# Fitting a helical minibinder to a DUF3958 protein

The site on this target, a DUF3958 domain-containing protein from Bacillaceae, posed a problem of mixed chemistry. Its helices displayed aromatic and aliphatic side chains among acidic and basic ones, so a binder had to cover greasy surface while leaving charged groups either solvated or paired.

Target sequence: MSQDIEKQINQLNEKLRSLSEEQSQNQHAIQKQEQTEADFYEWKGQSYRLFDRILETWHNDRELGQFFHNLRQDAQQMERKLTHELEDQKEMLLKEKQNLSNLENDLYHQRQKLAQEVKS

Starting 70-residue binder: SLPEEAEKIAKALEKQIAKTKNPDAKRDAEIYLKIMKKVATIGVEMEILQVIKDLKPLPQELLDVVDEIQ

Computed backbone of the complex, before any changes:
Amino acid sequence: MSQDIEKQINQLNEKLRSLSEEQSQNQHAIQKQEQTEADFYEWKGQSYRLFDRILETWHNDRELGQFFHNLRQDAQQMERKLTHELEDQKEMLLKEKQNLSNLENDLYHQRQKLAQEVKS
Amino acid sequence: SLPEEAEKIAKALEKQIAKTKNPDAKRDAEIYLKIMKKVATIGVEMEILQVIKDLKPLPQELLDVVDEIQ
């Protein structure tokens, strides 16, 4: 009876250790995501001013004006796609963080219940 | 490696740089190209994050607990 409860507590401790590793990996992925976002928003800020200035310089040239106008449209479409992909990836990582926190709370609660049973 | 759209834009810029005789237009296309090449690094960073997540499945010990919570 006491050996079975102690075995269950040991199994919960193993799960808590594995969970801590997953939480560390998740936090590292979140840090990398934030670095990628910072790089993207820096690119976005740099590109808007320069693309607009280049188009203003060449808008009266029929061939170059159309060339740079089409490139700006393509770059804006790419920017919107990357924004969506970064937002989706961040949402997934934050959802995983919350799920791992919920698991941690559940495992602590289970262990506390088993520890109370041993004292009884 | 690169988003398909970024590669398309870079290729169009390289062709224009090779064809244009106006030095100011060539310089502006080269600036555009530098900016587009910077976005390639962002694409690689996103792909690396995706691969890391896909290749590291949750340990079985935790999958049982996840099922209980879900």

All structures and binding effects described here came from computation, not measurement. Each variant was built on the best design so far and compared with it, and edits always refer to the binder.

## I35S and L55V

With I35S and L55V, predicted binding was stronger, and both edits were carried forward. In helix 2, isoleucine 35 had rested against target W43, S47, L50 and F51. Serine gave up that packing but kept a backbone hydrogen bond to W43 and added one from its side chain. Position 55, in helix 3, made no lasting contact either way. The new bond may have helped, but neither edit was tested alone.

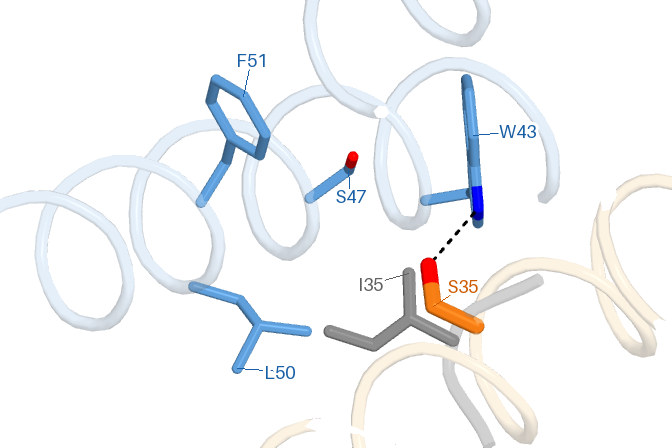
I35S beside target W43, S47, L50 and F51, with the old side chain gray, the new one orange and target residues blue. Here and below, any dashes link polar atoms that lie close in one sampled model; some don't hold up in repeat predictions, and the text doesn't count them.

## M46E

M46E was computed to be strongly unfavorable and was dropped. The loop methionine had lain against target L82, E85 and L86, whereas glutamate found no stable partner and the binder shifted. A carboxylate probably suited two leucines and another acid poorly.

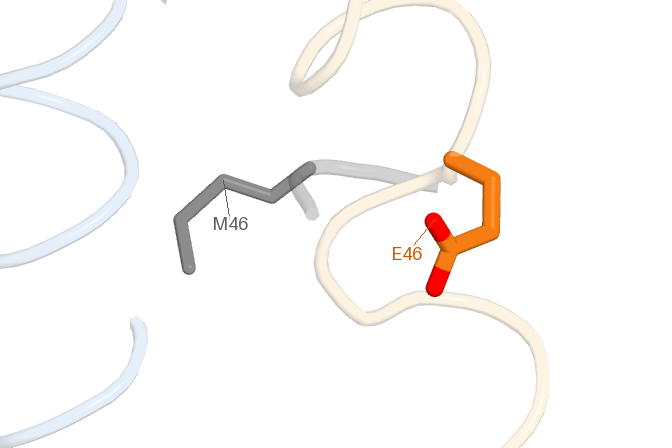
M46E, with the old binder laid onto the new pose.

## L2V, D28V, A29L and V39L

The modelled interface deteriorated with L2V, D28V, A29L and V39L, so the set was discarded. In helix 1, valine 2 lost target L82. In helix 2, valine 28 traded a hydrogen bond to target W58 for packing, leucine 29 reached target F67 and F68, and leucine 39 kept the same partners. No single edit could be blamed.

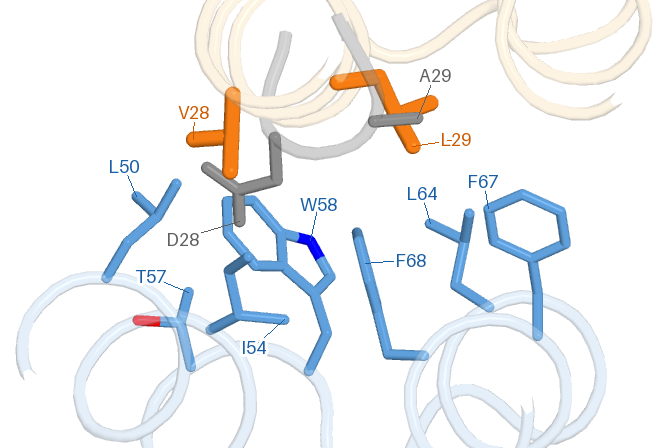
D28V and A29L among target I54, W58, F67 and F68.

## Y32K, L49F, K56A and L62V

Y32K, L49F, K56A and L62V made predicted binding much weaker and were rejected. The variant could not be placed reliably, leaving its contacts unknown. Tyrosine 32 had nestled against target F51, I54 and L71, where burying a lysine would plausibly be costly, although the three helix 3 edits also altered contacting residues.

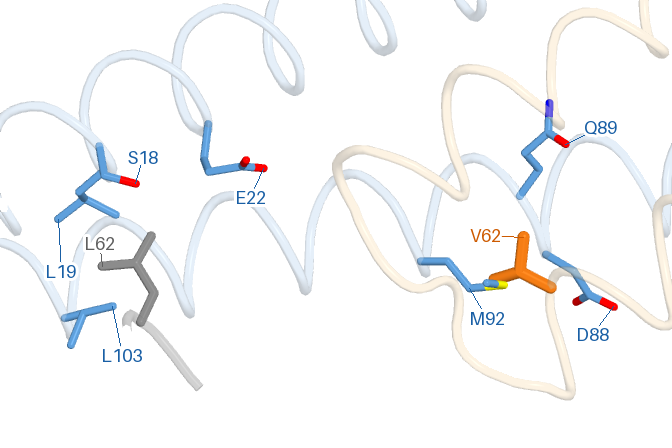
L62V near target S18, L19 and L103, with the variant laid onto the earlier design's pose.

## I9V and D24T

Predicted binding was far weaker with I9V and D24T, and neither was kept. Position 9 in helix 1 still touched target D74 and added M78, while position 24 in helix 2 stayed against target W58. These modest contact changes did not explain the loss.

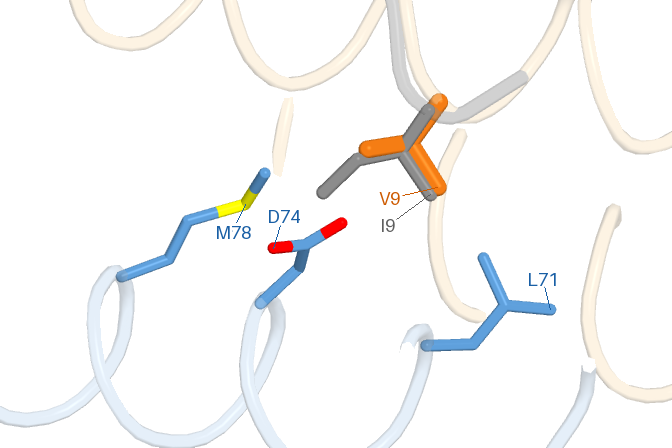
I9V beside target L71, D74 and M78.

## D28M

D28M alone was computed to be highly unfavorable and was set aside. Aspartate had touched target I54 and hydrogen-bonded to W58; with methionine, no dependable arrangement emerged. The longer, flexible side chain may have fitted this space poorly.

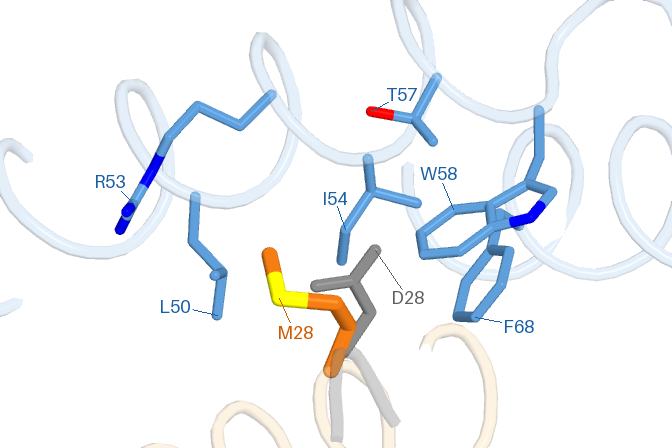
D28M near target I54, T57, W58 and F68.

## A25M, E45K, M46S and P59D

Together, A25M, E45K, M46S and P59D greatly weakened predicted binding and were abandoned. The complex was too uncertain for its contacts to be read. Methionine 25 might have crowded target W58, serine 46 might have lost the packing on target L82 and L86, and aspartate 59 might have repelled target E22.

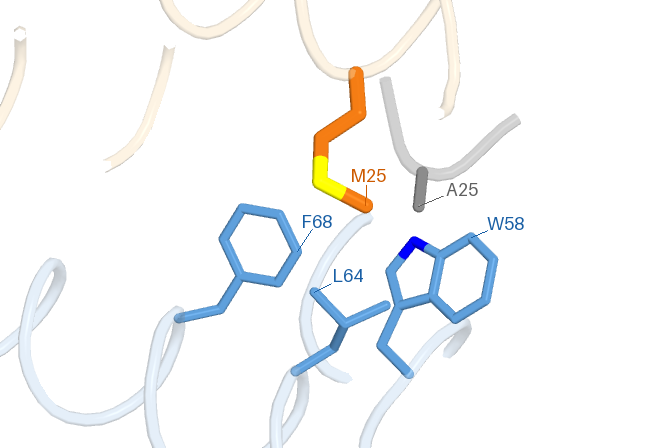
A25M near target W58, L64 and F68, with the variant laid onto the earlier design's pose.

## L2V

The modelled interface improved with L2V alone, and this variant became the best design so far. Valine kept leucine's contacts with target K81 and L82 and added M78, suggesting a snugger fit for the compact side chain. Binder Y32 also regained a hydrogen bond to the backbone of target R72. The earlier setback involving L2V therefore probably arose from its companions or their combination.

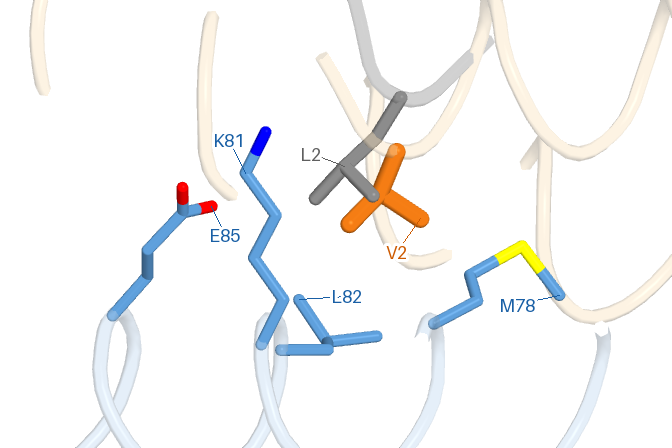
L2V against target M78, K81, L82 and E85.

## E5W and I69H

E5W and I69H left predicted binding about the same and were not adopted. In helix 1, tryptophan exchanged a salt bridge with target K81 for broader packing across Q77, M78 and K81. In helix 3, histidine lost target L103 and only grazed D106. Gains and losses may have cancelled.

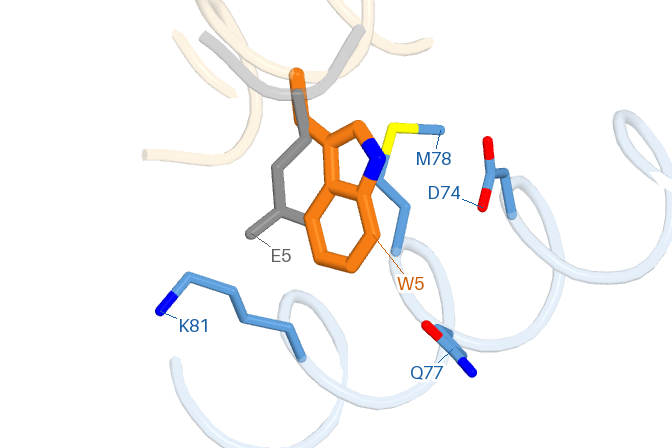
E5W beside target Q77, M78 and K81.

## S1G and V65F

The computed effect of S1G and V65F was roughly neutral, so neither was retained. Residue 1 only brushed target K81 in either form. In helix 3, phenylalanine kept target K15 but swapped L103 and L107 for L12, so the larger side chain mainly relocated its packing.

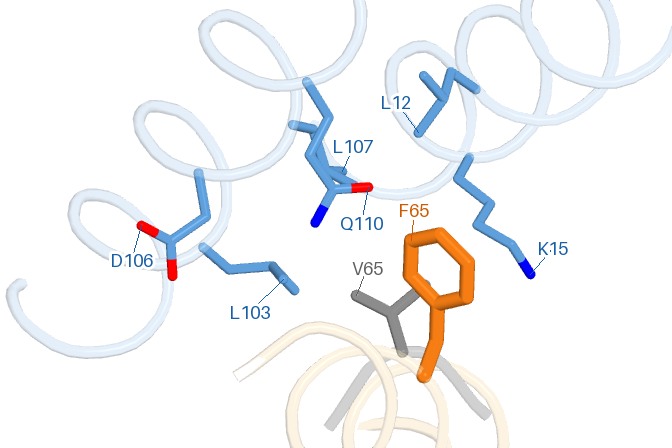
V65F among target L12, K15, L103 and L107.

## D28L and P59K

Predicted binding became much weaker with D28L and P59K, and both were dropped. No trustworthy placement was found. Leucine could not reproduce aspartate's hydrogen bond to target W58 and, like methionine, may have been too large. Replacing the proline that had touched target E22 could also have mattered.

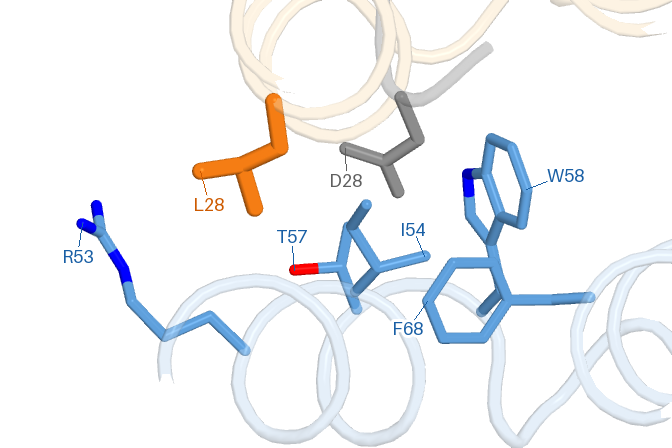
D28L near target I54, W58 and F68.

## D28V, M46Y, K53H and P59T

D28V, M46Y, K53H and P59T were computed to be favorable, and all were carried forward. Valine 28 settled against target I54, W58 and F68, a hydrophobic cluster plausibly suited to a short, branched side chain. Tyrosine 46 and histidine 53 made no persistent contacts, giving up methionine's packing and lysine's salt bridge to target E96.

The binder also shifted, with helix 3 meeting a different surface. Where proline 59 had touched target E22, threonine hydrogen-bonded to target W43 and lay against Q46. This rearrangement may explain why losing methionine 46 was now tolerated, but the credit belonged to the whole set.

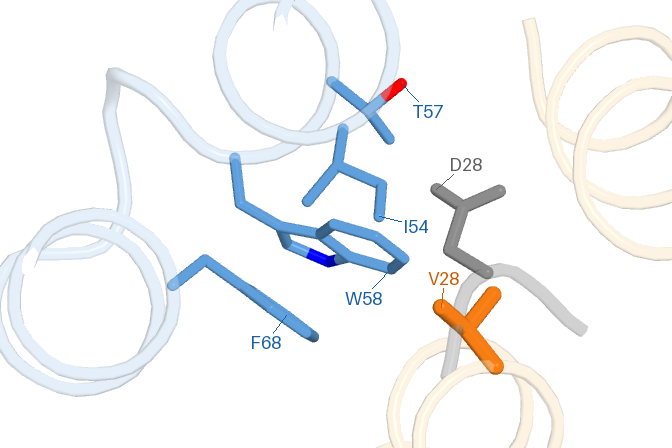
D28V among target I54, T57, W58 and F68.

## K56S and T59F

K56S and T59F made little difference to predicted binding and were not kept. Serine lost lysine's salt bridges to target D39 and E42 but added a hydrogen bond to Q46. Phenylalanine gave up the hydrogen bond to target W43 while spreading onto S47 and L50, apparently an even trade overall.

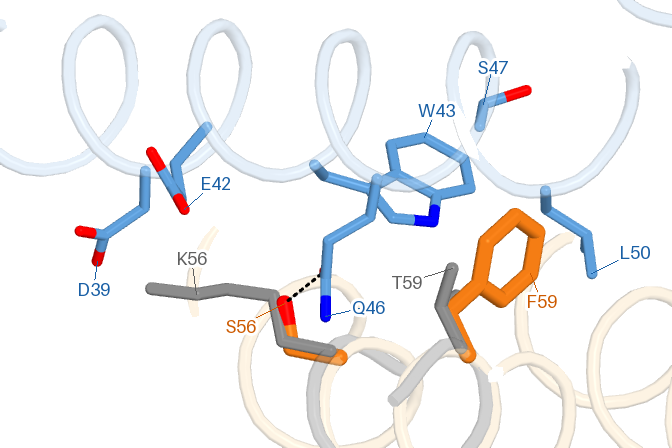
T59F and K56S beside target D39, E42, W43, Q46 and L50.

## A6S and K8R

With A6S and K8R in helix 1, predicted binding held steady, and the best design so far stood. Arginine preserved lysine's salt bridge to target D74, as expected of another positive side chain. Serine lost only a glancing contact with target M78.

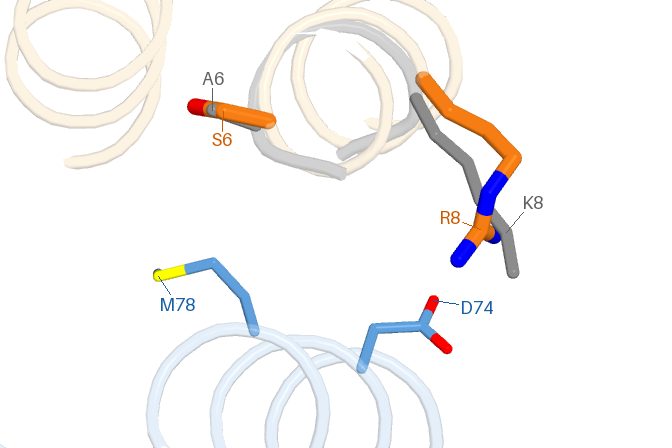
K8R and A6S near target D74 and M78.

## K8S, I52L, V55L and I69M

The combination of K8S, I52L, V55L and I69M was computed to be about neutral and was left behind. Serine removed the salt bridge to target D74. The helix 3 replacements stayed hydrophobic and kept their partners, with leucine 52 adding target W43 and methionine 69 adding target T57. Either this packing compensated or the bridge contributed little.

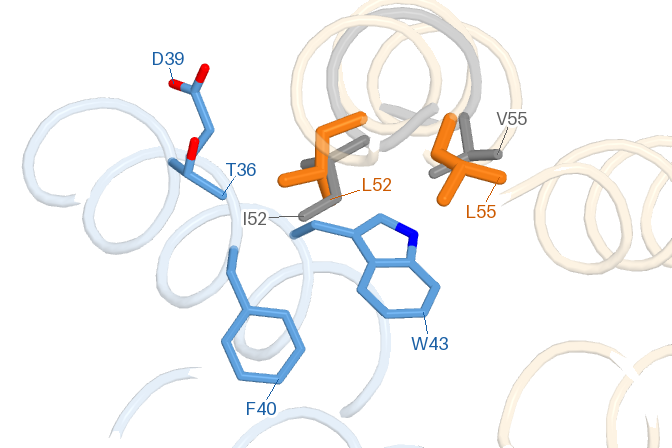
I52L and V55L against target D39, F40 and W43.

## D24E and L49Y

Predicted binding hardly moved with D24E and L49Y, which were not retained. The longer acid at position 24 only skimmed target W58, while tyrosine 49 kept target K32 and T36 but lost Q35. Extra size brought no evident advantage.

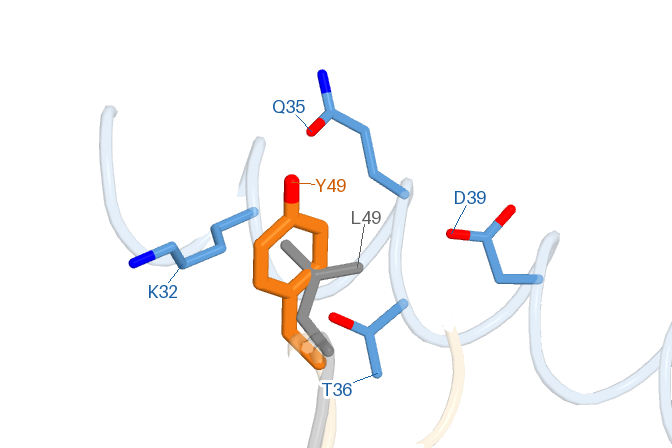
L49Y beside target K32, Q35 and T36.

## Q16R

Q16R left predicted binding essentially unchanged and was not adopted. In helix 1, arginine maintained the contact with target F67 and added a salt bridge to E63. Such pairs often yield little, because both charges must give up some water to meet.

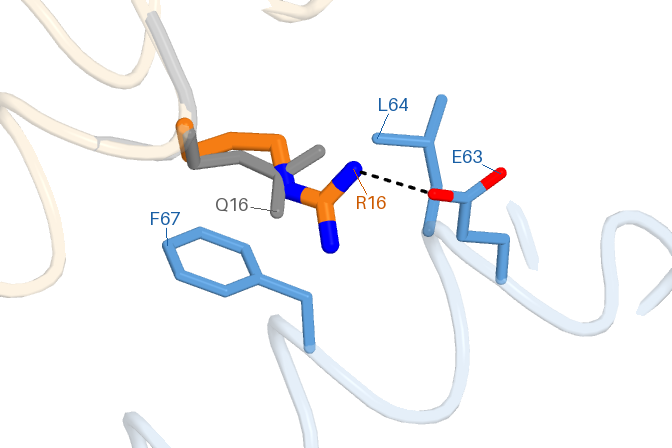
Q16R near target E63, L64 and F67.

## V2W, E47Q, I52H and D67Q

The modelled interface deteriorated sharply with V2W, E47Q, I52H and D67Q, and the set was rejected. Tryptophan added contacts with target M78 and E85, but the binder shifted. Glutamines 47 and 67 lost salt bridges to target K32 and R53, respectively, and histidine 52 lost target F40. Any of these changes could have contributed.

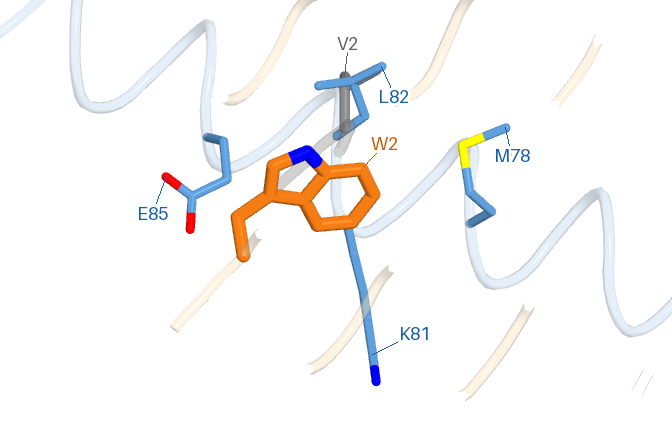
V2W near target M78, K81, L82 and E85, with the old binder laid onto the new pose.

## The resulting design

The best design overall combined L2V, D28V, I35S, M46Y, K53H, L55V and P59T. Its predicted binding was far stronger than that of the starting design, and its interface was modelled with confidence.

Final sequence: SVPEEAEKIAKALEKQIAKTKNPDAKRVAEIYLKSMKKVATIGVEYEILQVIHDVKPLTQELLDVVDEIQ

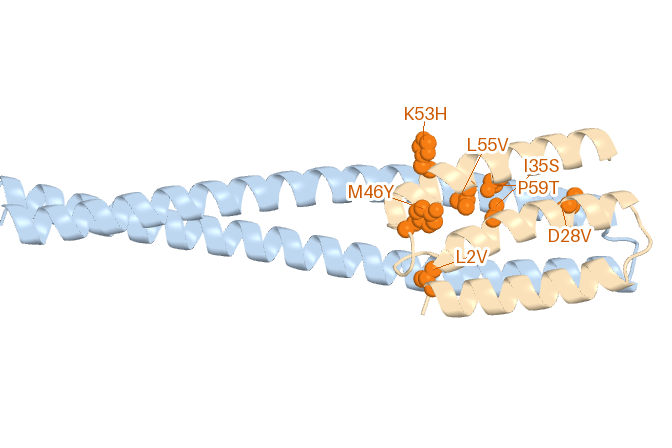
The whole final complex, with the target pale blue, the binder pale orange and side chains that differ from the start as orange spheres.

## What this target wants from a binder

The predictions favored hydrophobic coverage from all three binder helices. In helix 1, compact V2 met target K81 and L82, and L13 covered target F67 and L71. In helix 2, short V28 sat against target I54, W58 and F68, while aromatic Y32 covered target L50, F51 and L71. Helix 3 supplied aliphatic side chains at 48, 52, 55, 62, 63, 66 and 69. Position 59 accepted either a hydrogen-bonding threonine or a phenylalanine beside target W43.

Complementary charges accompanied this packing, including binder E47 and D67 opposite target K32 and R53, although an extra salt bridge from position 16 brought no predicted gain. The predictions disfavored methionine at 28 and, in the earlier pose, glutamate at 46. Leucine at 28, lysine at 32, tryptophan at 2 and histidine at 52 also warranted caution, but each appeared only alongside other edits.